User: The target is a globin domain-containing protein from Chloroflexota.

Target sequence: MNANQVKLLKETFKTIEPMADETGELLYTKLFEIDPSLRPLFKGDIKAQGRMVFTAIGLAIAGLDKPEAMNDQVRSLGSRHVNYGVQPRDVNTFGAAFLWALEQTLGPAFTPEVKDAWISAYGVLSVAMRRATA

Starting binder sequence: QKEKKEKKEYVKKVKKLMRPMQKYIHKILIEEGDKELLEELKKIKKKDDPDEFMKFLSKATKKHDYFRYLKLDFRIALPFYEDFKEDLQ

Here is the predicted structure of the unmutated complex.
Amino acid sequence: MNANQVKLLKETFKTIEPMADETGELLYTKLFEIDPSLRPLFKGDIKAQGRMVFTAIGLAIAGLDKPEAMNDQVRSLGSRHVNYGVQPRDVNTFGAAFLWALEQTLGPAFTPEVKDAWISAYGVLSVAMRRATA
Amino acid sequence: QKEKKEKKEYVKKVKKLMRPMQKYIHKILIEEGDKELLEELKKIKKKDDPDEFMKFLSKATKKHDYFRYLKLDFRIALPFYEDFKEDLQ
């Protein structure tokens, strides 16, 4: 992931953030379309969970904006393939729904370059999501 | 100096994210009648520690698979938490 990609993430997230409730609803709507068997896993308020996941995404992006020494730590995380405690299928399904929701929210601003930046970011985050809890 | 301030703010915001997540879990556990996990959640709230909350989430998910995506949500916030916590010590 390069500095231009981090810039695109931050710019587009500023657009997404005030629309987090709507984008979260789109995400979960698409998630349940991809795999209807996931509906029982969401017993609480979907809007609240959408706000929480976009808060979490904002925190993850802020970590990508660190000095070059921190970028080495991020690259190390992104190169790991070990899956700890989260099913690969869940990460892939969530990622597909997430990217689709971004496309709906950003519209024409979801250019190929923006999409590639978010795919790269999701790749880094998916490695972190798969790490085992100690 | 600027980097250290940003790391402190990140760690603080991870802790703030725990509040709505714990409230969300509390409501579900009440509805499910799970007294054991409710008592554990009360102890976890007092610790205000993301590592302890992550352990709780893992245990709760093993007992109730429907927490699996909430666990994933919190993990999204954590990719730098352990490294930044260590750097701030």

Model: All structures and binding outcomes here are computed predictions, not measurements.

User: The first step changes the binder's lysine 7 to glutamate, lysine 13 to leucine and tyrosine 24 to arginine. What happens?

Model: Predicted binding is greatly reduced, and the binder cannot be placed reliably. Its Tyr24 ordinarily lies against target Gly44, Gln49 and Met52, and its Lys13 against target Leu59. Disturbing either could matter. The starting design remains the current lead.

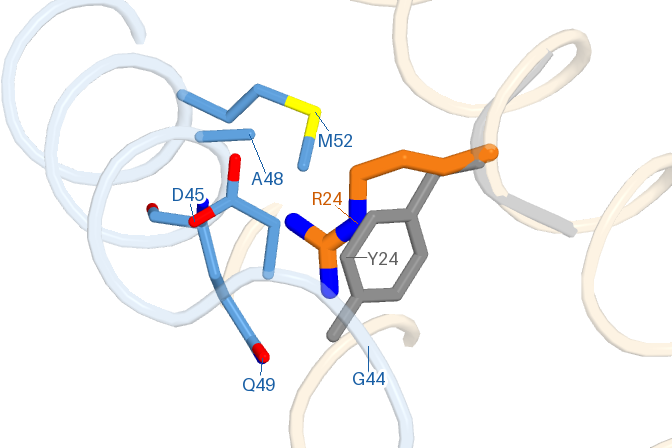
Tyrosine 24 to arginine, overlaid on the earlier pose near target Gly44, Gln49 and Met52, with the old side chain gray, the new orange and target residues blue. Here and below, any dashes link polar atoms that lie close in one sampled model; the description keeps to bonds found in a majority of the models.

User: What about glutamate 6 to histidine, leucine 17 to isoleucine, arginine 75 to alanine and phenylalanine 80 to glutamate?

Model: The modelled interface deteriorates sharply. The binder shifts, and its position 6 loses a salt bridge to target Lys66. Its Phe80 covers target Ala60, Gly63 and Leu64, a nonpolar patch that glutamate largely abandons, plausibly because charge suits it poorly.

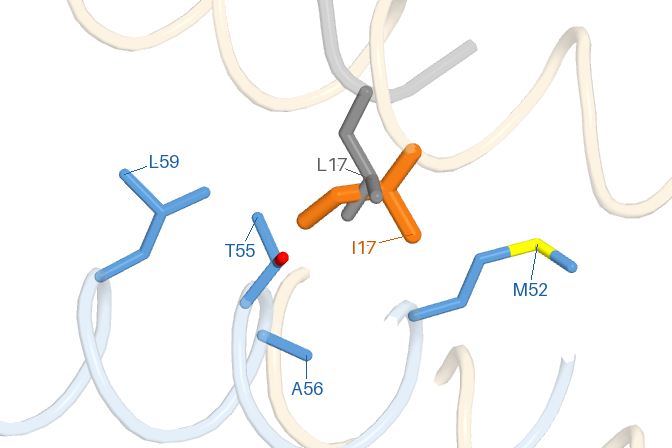
Leucine 17 to isoleucine beside target Met52, Thr55, Ala56 and Leu59.

User: And serine 58 to asparagine, tyrosine 69 to phenylalanine, arginine 75 to glutamine and isoleucine 76 to glutamine?

Model: These are predicted to impair binding. Binder Phe69 cannot hydrogen-bond to target Asp90 as tyrosine does. Binder Gln76 gives up isoleucine's contact with target Ala56 and Ile57, perhaps because an amide fits that greasy surface badly.

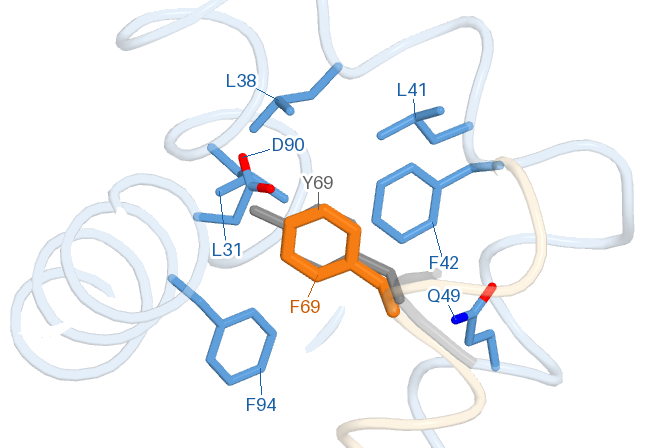
Tyrosine 69 to phenylalanine among target Leu38, Phe42, Asp90 and Phe94.

User: Next come tyrosine 24 to phenylalanine, arginine 75 to valine, isoleucine 76 to leucine and aspartate 83 to glutamate.

Model: Predicted binding is improved, making this the current lead. In the binder's fourth helix, Val75 adds target Tyr84 and Val86 to its contacts, while Leu76 adds target Phe94 and Leu125. That broader nonpolar coverage may outweigh the hydrogen bonds lost at binder position 24.

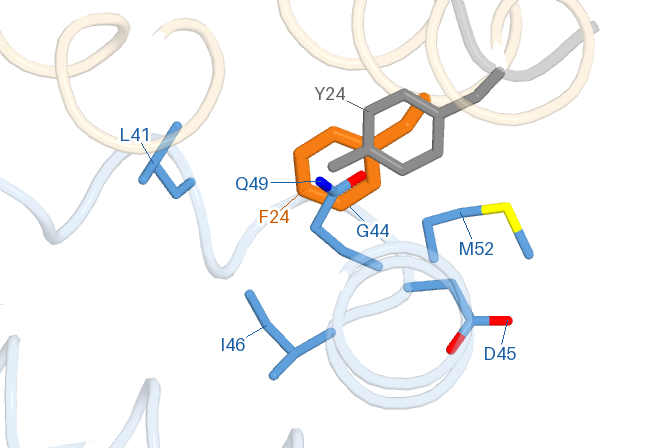
Tyrosine 24 to phenylalanine near target Leu41, Gly44 and Gln49.

User: How do proline 20 to glutamate and leucine 78 to phenylalanine fare?

Model: The pair comes out ahead in the prediction and is carried forward. Binder position 20 still touches target Met52, and position 78 target Tyr84, so these contacts leave the gain unexplained. Removing proline might steady the first helix, and phenylalanine might suit an aromatic neighbour.

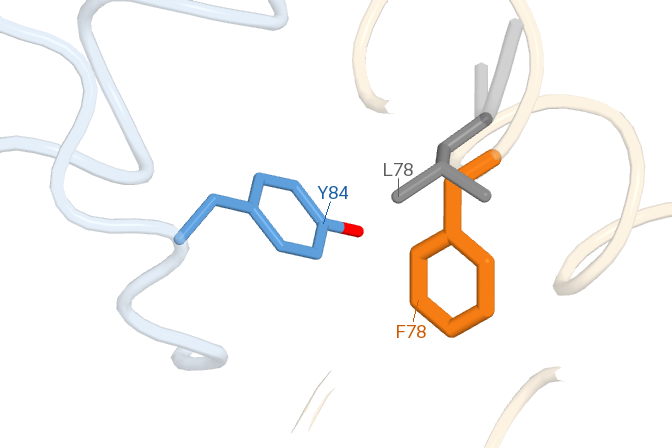
Leucine 78 to phenylalanine beside target Tyr84.

User: What follows from glutamate 6 to serine, tyrosine 66 to isoleucine and proline 79 to leucine?

Model: They are predicted to destabilize the complex. Binder Ser6 cannot make the salt bridge to target Lys66, binder Ile66 trades target Leu41 and Lys43 for Pro40, and binder Leu79 leaves target Tyr84. Any of these could contribute.

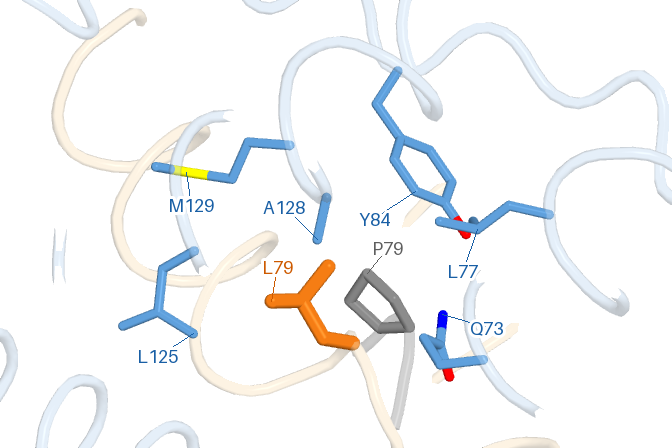
Proline 79 to leucine near target Tyr84 and Ala128.

User: Suppose we change tyrosine 10 to tryptophan and phenylalanine 24 to leucine.

Model: The variant falls far behind in the prediction. Binder Trp10 keeps target Leu59 but loses Ala62. Binder Leu24 retains target Gln49 and Met52 but misses Gly44, Asp45 and Ala48, suggesting that a flat ring covers this stretch better.

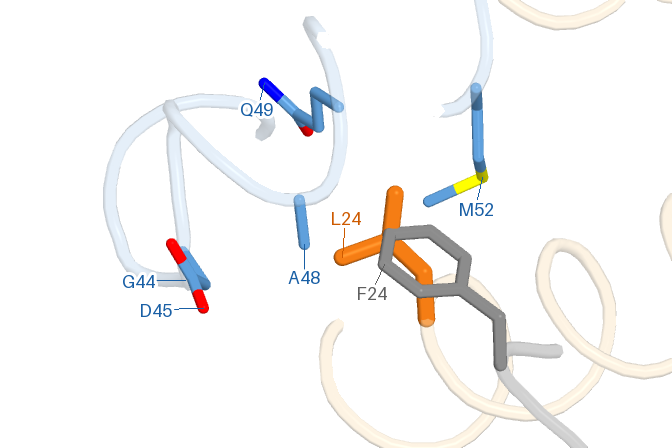
Phenylalanine 24 to leucine near target Gly44, Ala48, Gln49 and Met52.

User: Then isoleucine 28 to leucine, leucine 70 to aspartate and phenylalanine 78 to valine?

Model: Predicted binding is much reduced. Binder Leu28 only grazes target Lys43, and the smaller Val78 hardly reaches target Tyr84, where their predecessors sit snugly. Binder Asp70 gains a hydrogen bond to target Gln49, apparently too little to compensate.

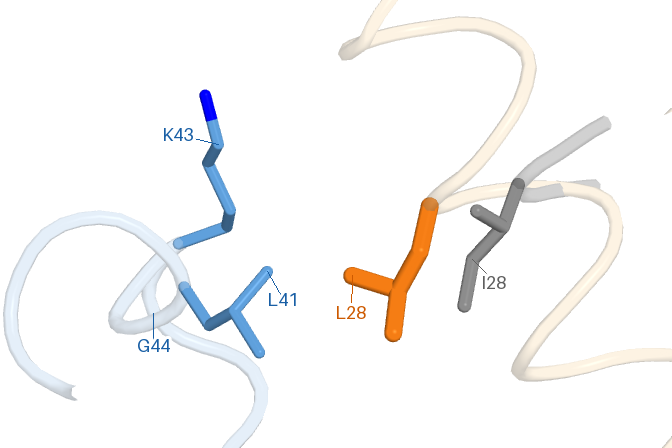
Isoleucine 28 to leucine near target Leu41, Lys43 and Gly44.

User: What do phenylalanine 24 to lysine and aspartate 65 to lysine do?

Model: They are predicted to impair binding severely. Binder Lys65 gains contact with target Leu41, and binder Lys24 hydrogen-bonds to target Gln49 and the Lys43 backbone. The ring's coverage of target Gly44, Asp45 and Ala48 disappears, however, and may be worth more.

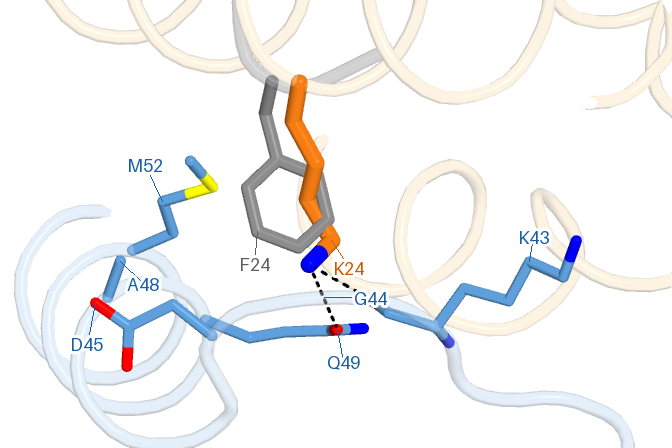
Phenylalanine 24 to lysine near target Lys43, Gln49 and Met52.

User: Consider leucine 17 to isoleucine, phenylalanine 24 to proline, arginine 68 to lysine and leucine 70 to isoleucine.

Model: The modelled interface deteriorates drastically, leaving no dependable arrangement to inspect. Proline removes the ring at binder position 24 and could distort the first helix. The other substitutions also alter contacts, including binder Arg68's salt bridge with target Asp90.

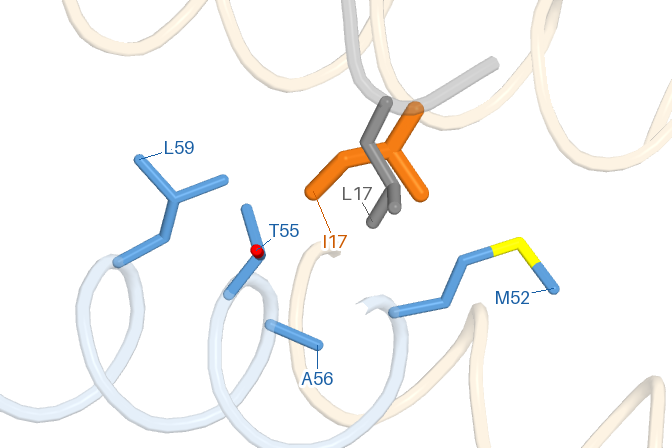
Leucine 17 to isoleucine near target Met52, Thr55 and Ala56.

User: How about leucine 72 to valine, aspartate 73 to isoleucine, proline 79 to methionine and phenylalanine 80 to glutamine?

Model: This step comes out behind in the prediction. Binder Ile73 and Met79 find new nonpolar neighbours, but the shorter Val72 loses target Val86 and Met129. Binder Gln80 leaves target Ala60, Gly63, Leu64 and Leu125, so the losses probably dominate.

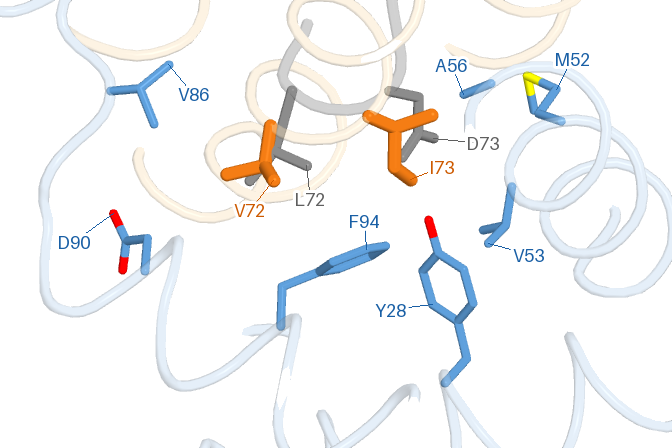
Leucine 72 to valine and aspartate 73 to isoleucine near target Val53, Val86 and Phe94.

User: And glutamate 3 to lysine, phenylalanine 24 to histidine, leucine 72 to proline and glutamate 82 to leucine?

Model: The set is predicted to destabilize the complex substantially. Binder Pro72 loses target Asp90 and Phe94 and may kink the fourth helix. Binder His24 loses target Ala48 and Gln49, Leu82 drops a hydrogen bond to target Tyr84, and Lys3 sits near the like-charged target Lys66.

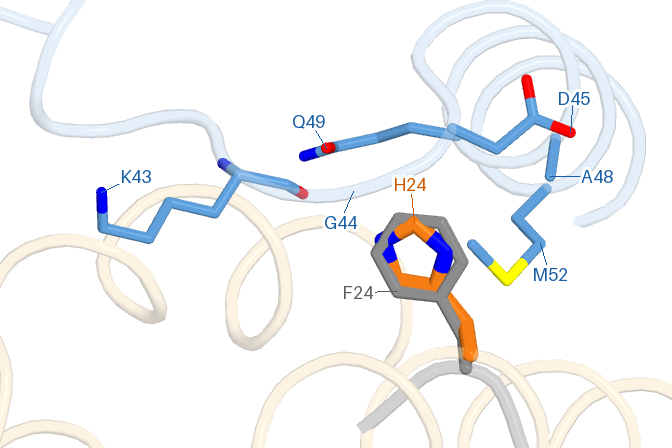
Phenylalanine 24 to histidine near target Lys43, Gly44 and Met52.

User: What comes of tyrosine 69 to glutamate, leucine 70 to phenylalanine and phenylalanine 80 to tyrosine?

Model: Predicted binding is sharply reduced. Binder Tyr69 nestles among target Leu31, Leu38, Leu41, Phe42 and Phe94, whereas glutamate keeps only Phe42, a likely cost. Binder Tyr80 hydrogen-bonds to the backbone of target Ala60 but loses Leu64 and Leu125.

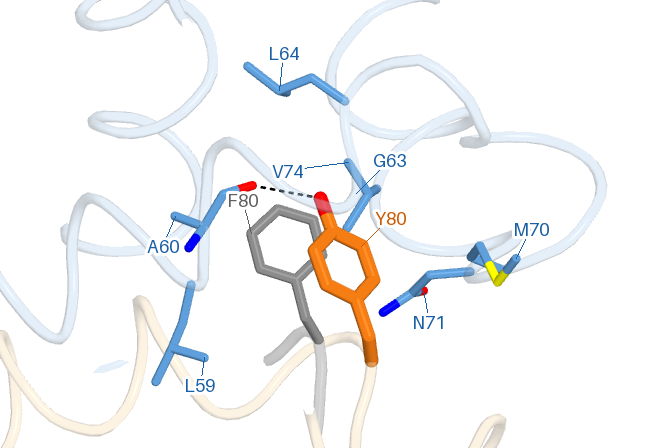
Phenylalanine 80 to tyrosine near target Ala60, Gly63, Leu64 and Met70.

User: Now take tyrosine 10 to tryptophan, phenylalanine 24 to glycine and arginine 68 to glutamate.

Model: The modelled interface deteriorates badly. Binder Gly24 has no side chain to cover the target, and Trp10 again misses target Ala62. Reversing the charge at binder position 68 replaces a salt bridge to target Asp90 with probable repulsion.

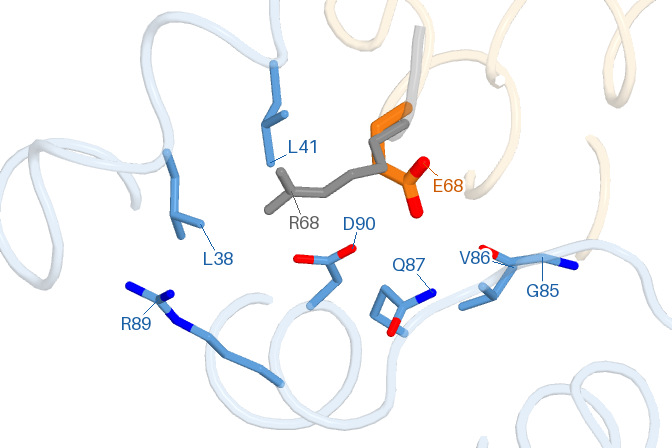
Arginine 68 to glutamate near target Leu41, Arg89 and Asp90.

User: What about lysine 71 to leucine, leucine 76 to lysine and alanine 77 to valine?

Model: Together they are predicted to stabilize the complex, giving a new current lead. Binder Leu71 swaps hydrogen bonds to the target backbone for close contact with its Tyr84, Gly85 and Val86, and binder Val77 adds target Ala56. Binder Lys76 lies against target Ile57, Phe94 and Met129, presumably using its hydrocarbon stem, though it may be merely tolerated.

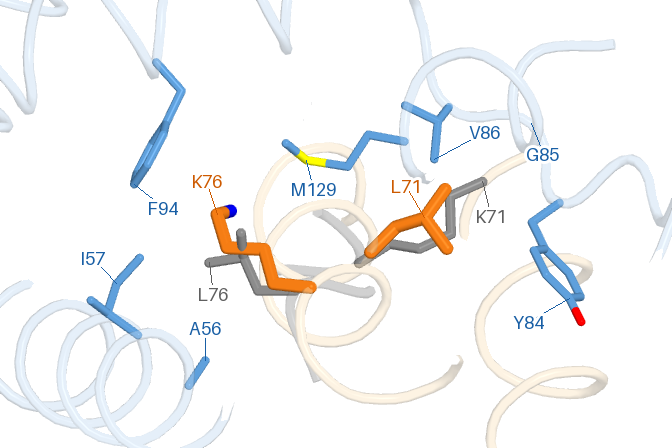
Leucine 76 to lysine and lysine 71 to leucine near target Ile57, Tyr84, Val86 and Phe94.

User: Then glutamate 6 to glutamine, serine 58 to aspartate, leucine 71 to tyrosine and valine 77 to glutamine?

Model: This falls well behind in the prediction, with no trustworthy placement of the binder. In the current lead, binder Ser58 and Leu71 both meet target Tyr84, and Val77 meets target Ala56 and Leu59. More polar, bulkier replacements may disrupt these fits.

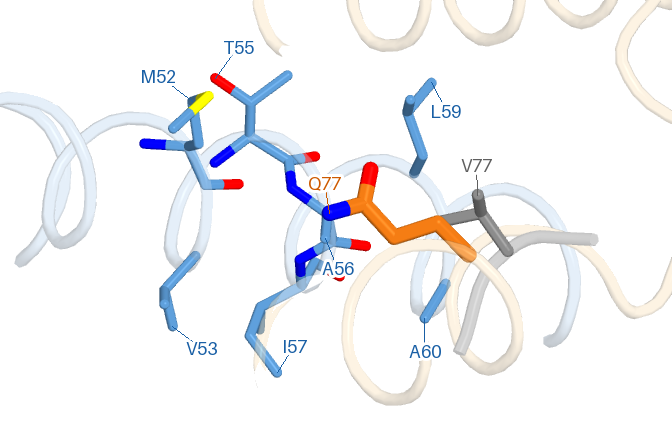
Valine 77 to glutamine, overlaid on the earlier pose near target Ala56 and Leu59.

User: How do tyrosine 10 to phenylalanine, phenylalanine 24 to tyrosine and tyrosine 69 to phenylalanine compare?

Model: Predicted binding is essentially unchanged, so the current lead stays. Binder positions 10 and 69 lose hydrogen bonds to target Leu59 and Asp90, while Tyr24 gains one to target Gln49. All the rings stay largely in place, suggesting that they matter more than their hydroxyls.

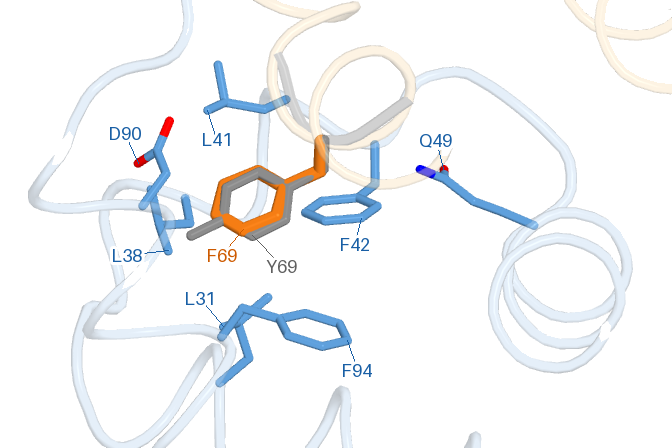
Tyrosine 69 to phenylalanine among target Leu31, Leu38, Phe42 and Asp90.

User: And glutamate 6 to arginine, lysine 13 to glycine, lysine 76 to glutamine and glutamate 82 to arginine?

Model: They are predicted to impair binding heavily, and the binder's position becomes uncertain. Its Glu6 and Glu82 pair with target Lys66 and Arg80, so arginines could turn attraction into repulsion. Glycine may also loosen the first helix.

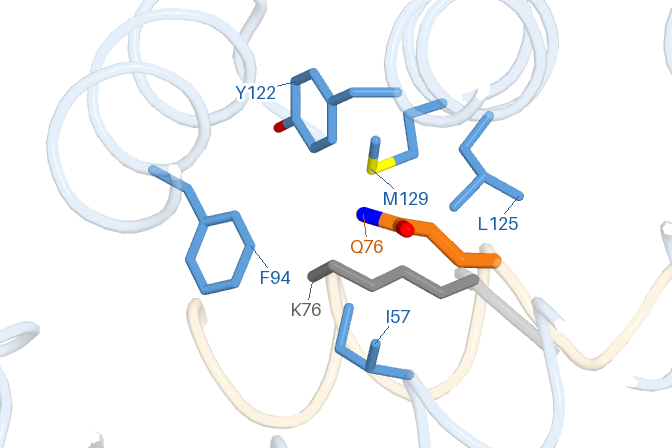
Lysine 76 to glutamine, overlaid on the earlier pose near target Ile57, Phe94 and Met129.

User: Which design is best overall, and what does this target want?

Model: The best is the design that gains Leu71, Lys76 and Val77. It is far ahead of the start in predicted binding, with a confidently modelled interface.

Final sequence: QKEKKEKKEYVKKVKKLMREMQKFIHKILIEEGDKELLEELKKIKKKDDPDEFMKFLSKATKKHDYFRYLLLDFVKVFPFYEEFKEDLQ

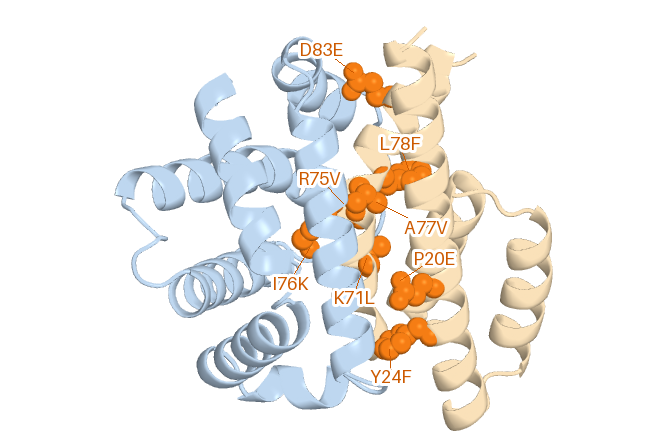
The final complex, with the target pale blue, the binder pale orange and side chains that differ from the start as orange spheres.

The predictions favor a largely nonpolar interface carried by the binder's first and fourth helices, although grouped substitutions make individual roles inferences. They favor phenylalanine or tyrosine at binder position 24 against target Gly44 to Met52, at 69 beside target Leu38 and Phe42, and at 10 by target Leu59. Phenylalanine suits position 80, over target Ala60 and Leu64.

Binder Leu71, Val75 and Phe78 cover the target's loop around Tyr84 and Val86, while binder Leu17 and Val77 meet target Ala56. Binder Leu72 and a substantial hydrocarbon portion at 76, from leucine or even lysine, reach target Phe94 and Met129. Complementary charges complete the fit, with binder Glu6, Arg68 and Glu82 facing target Lys66, Asp90 and Arg80.

The predictions argue against reversing those charges, adding prolines within helices, shrinking the large anchors, or placing glutamate or glutamine against nonpolar patches.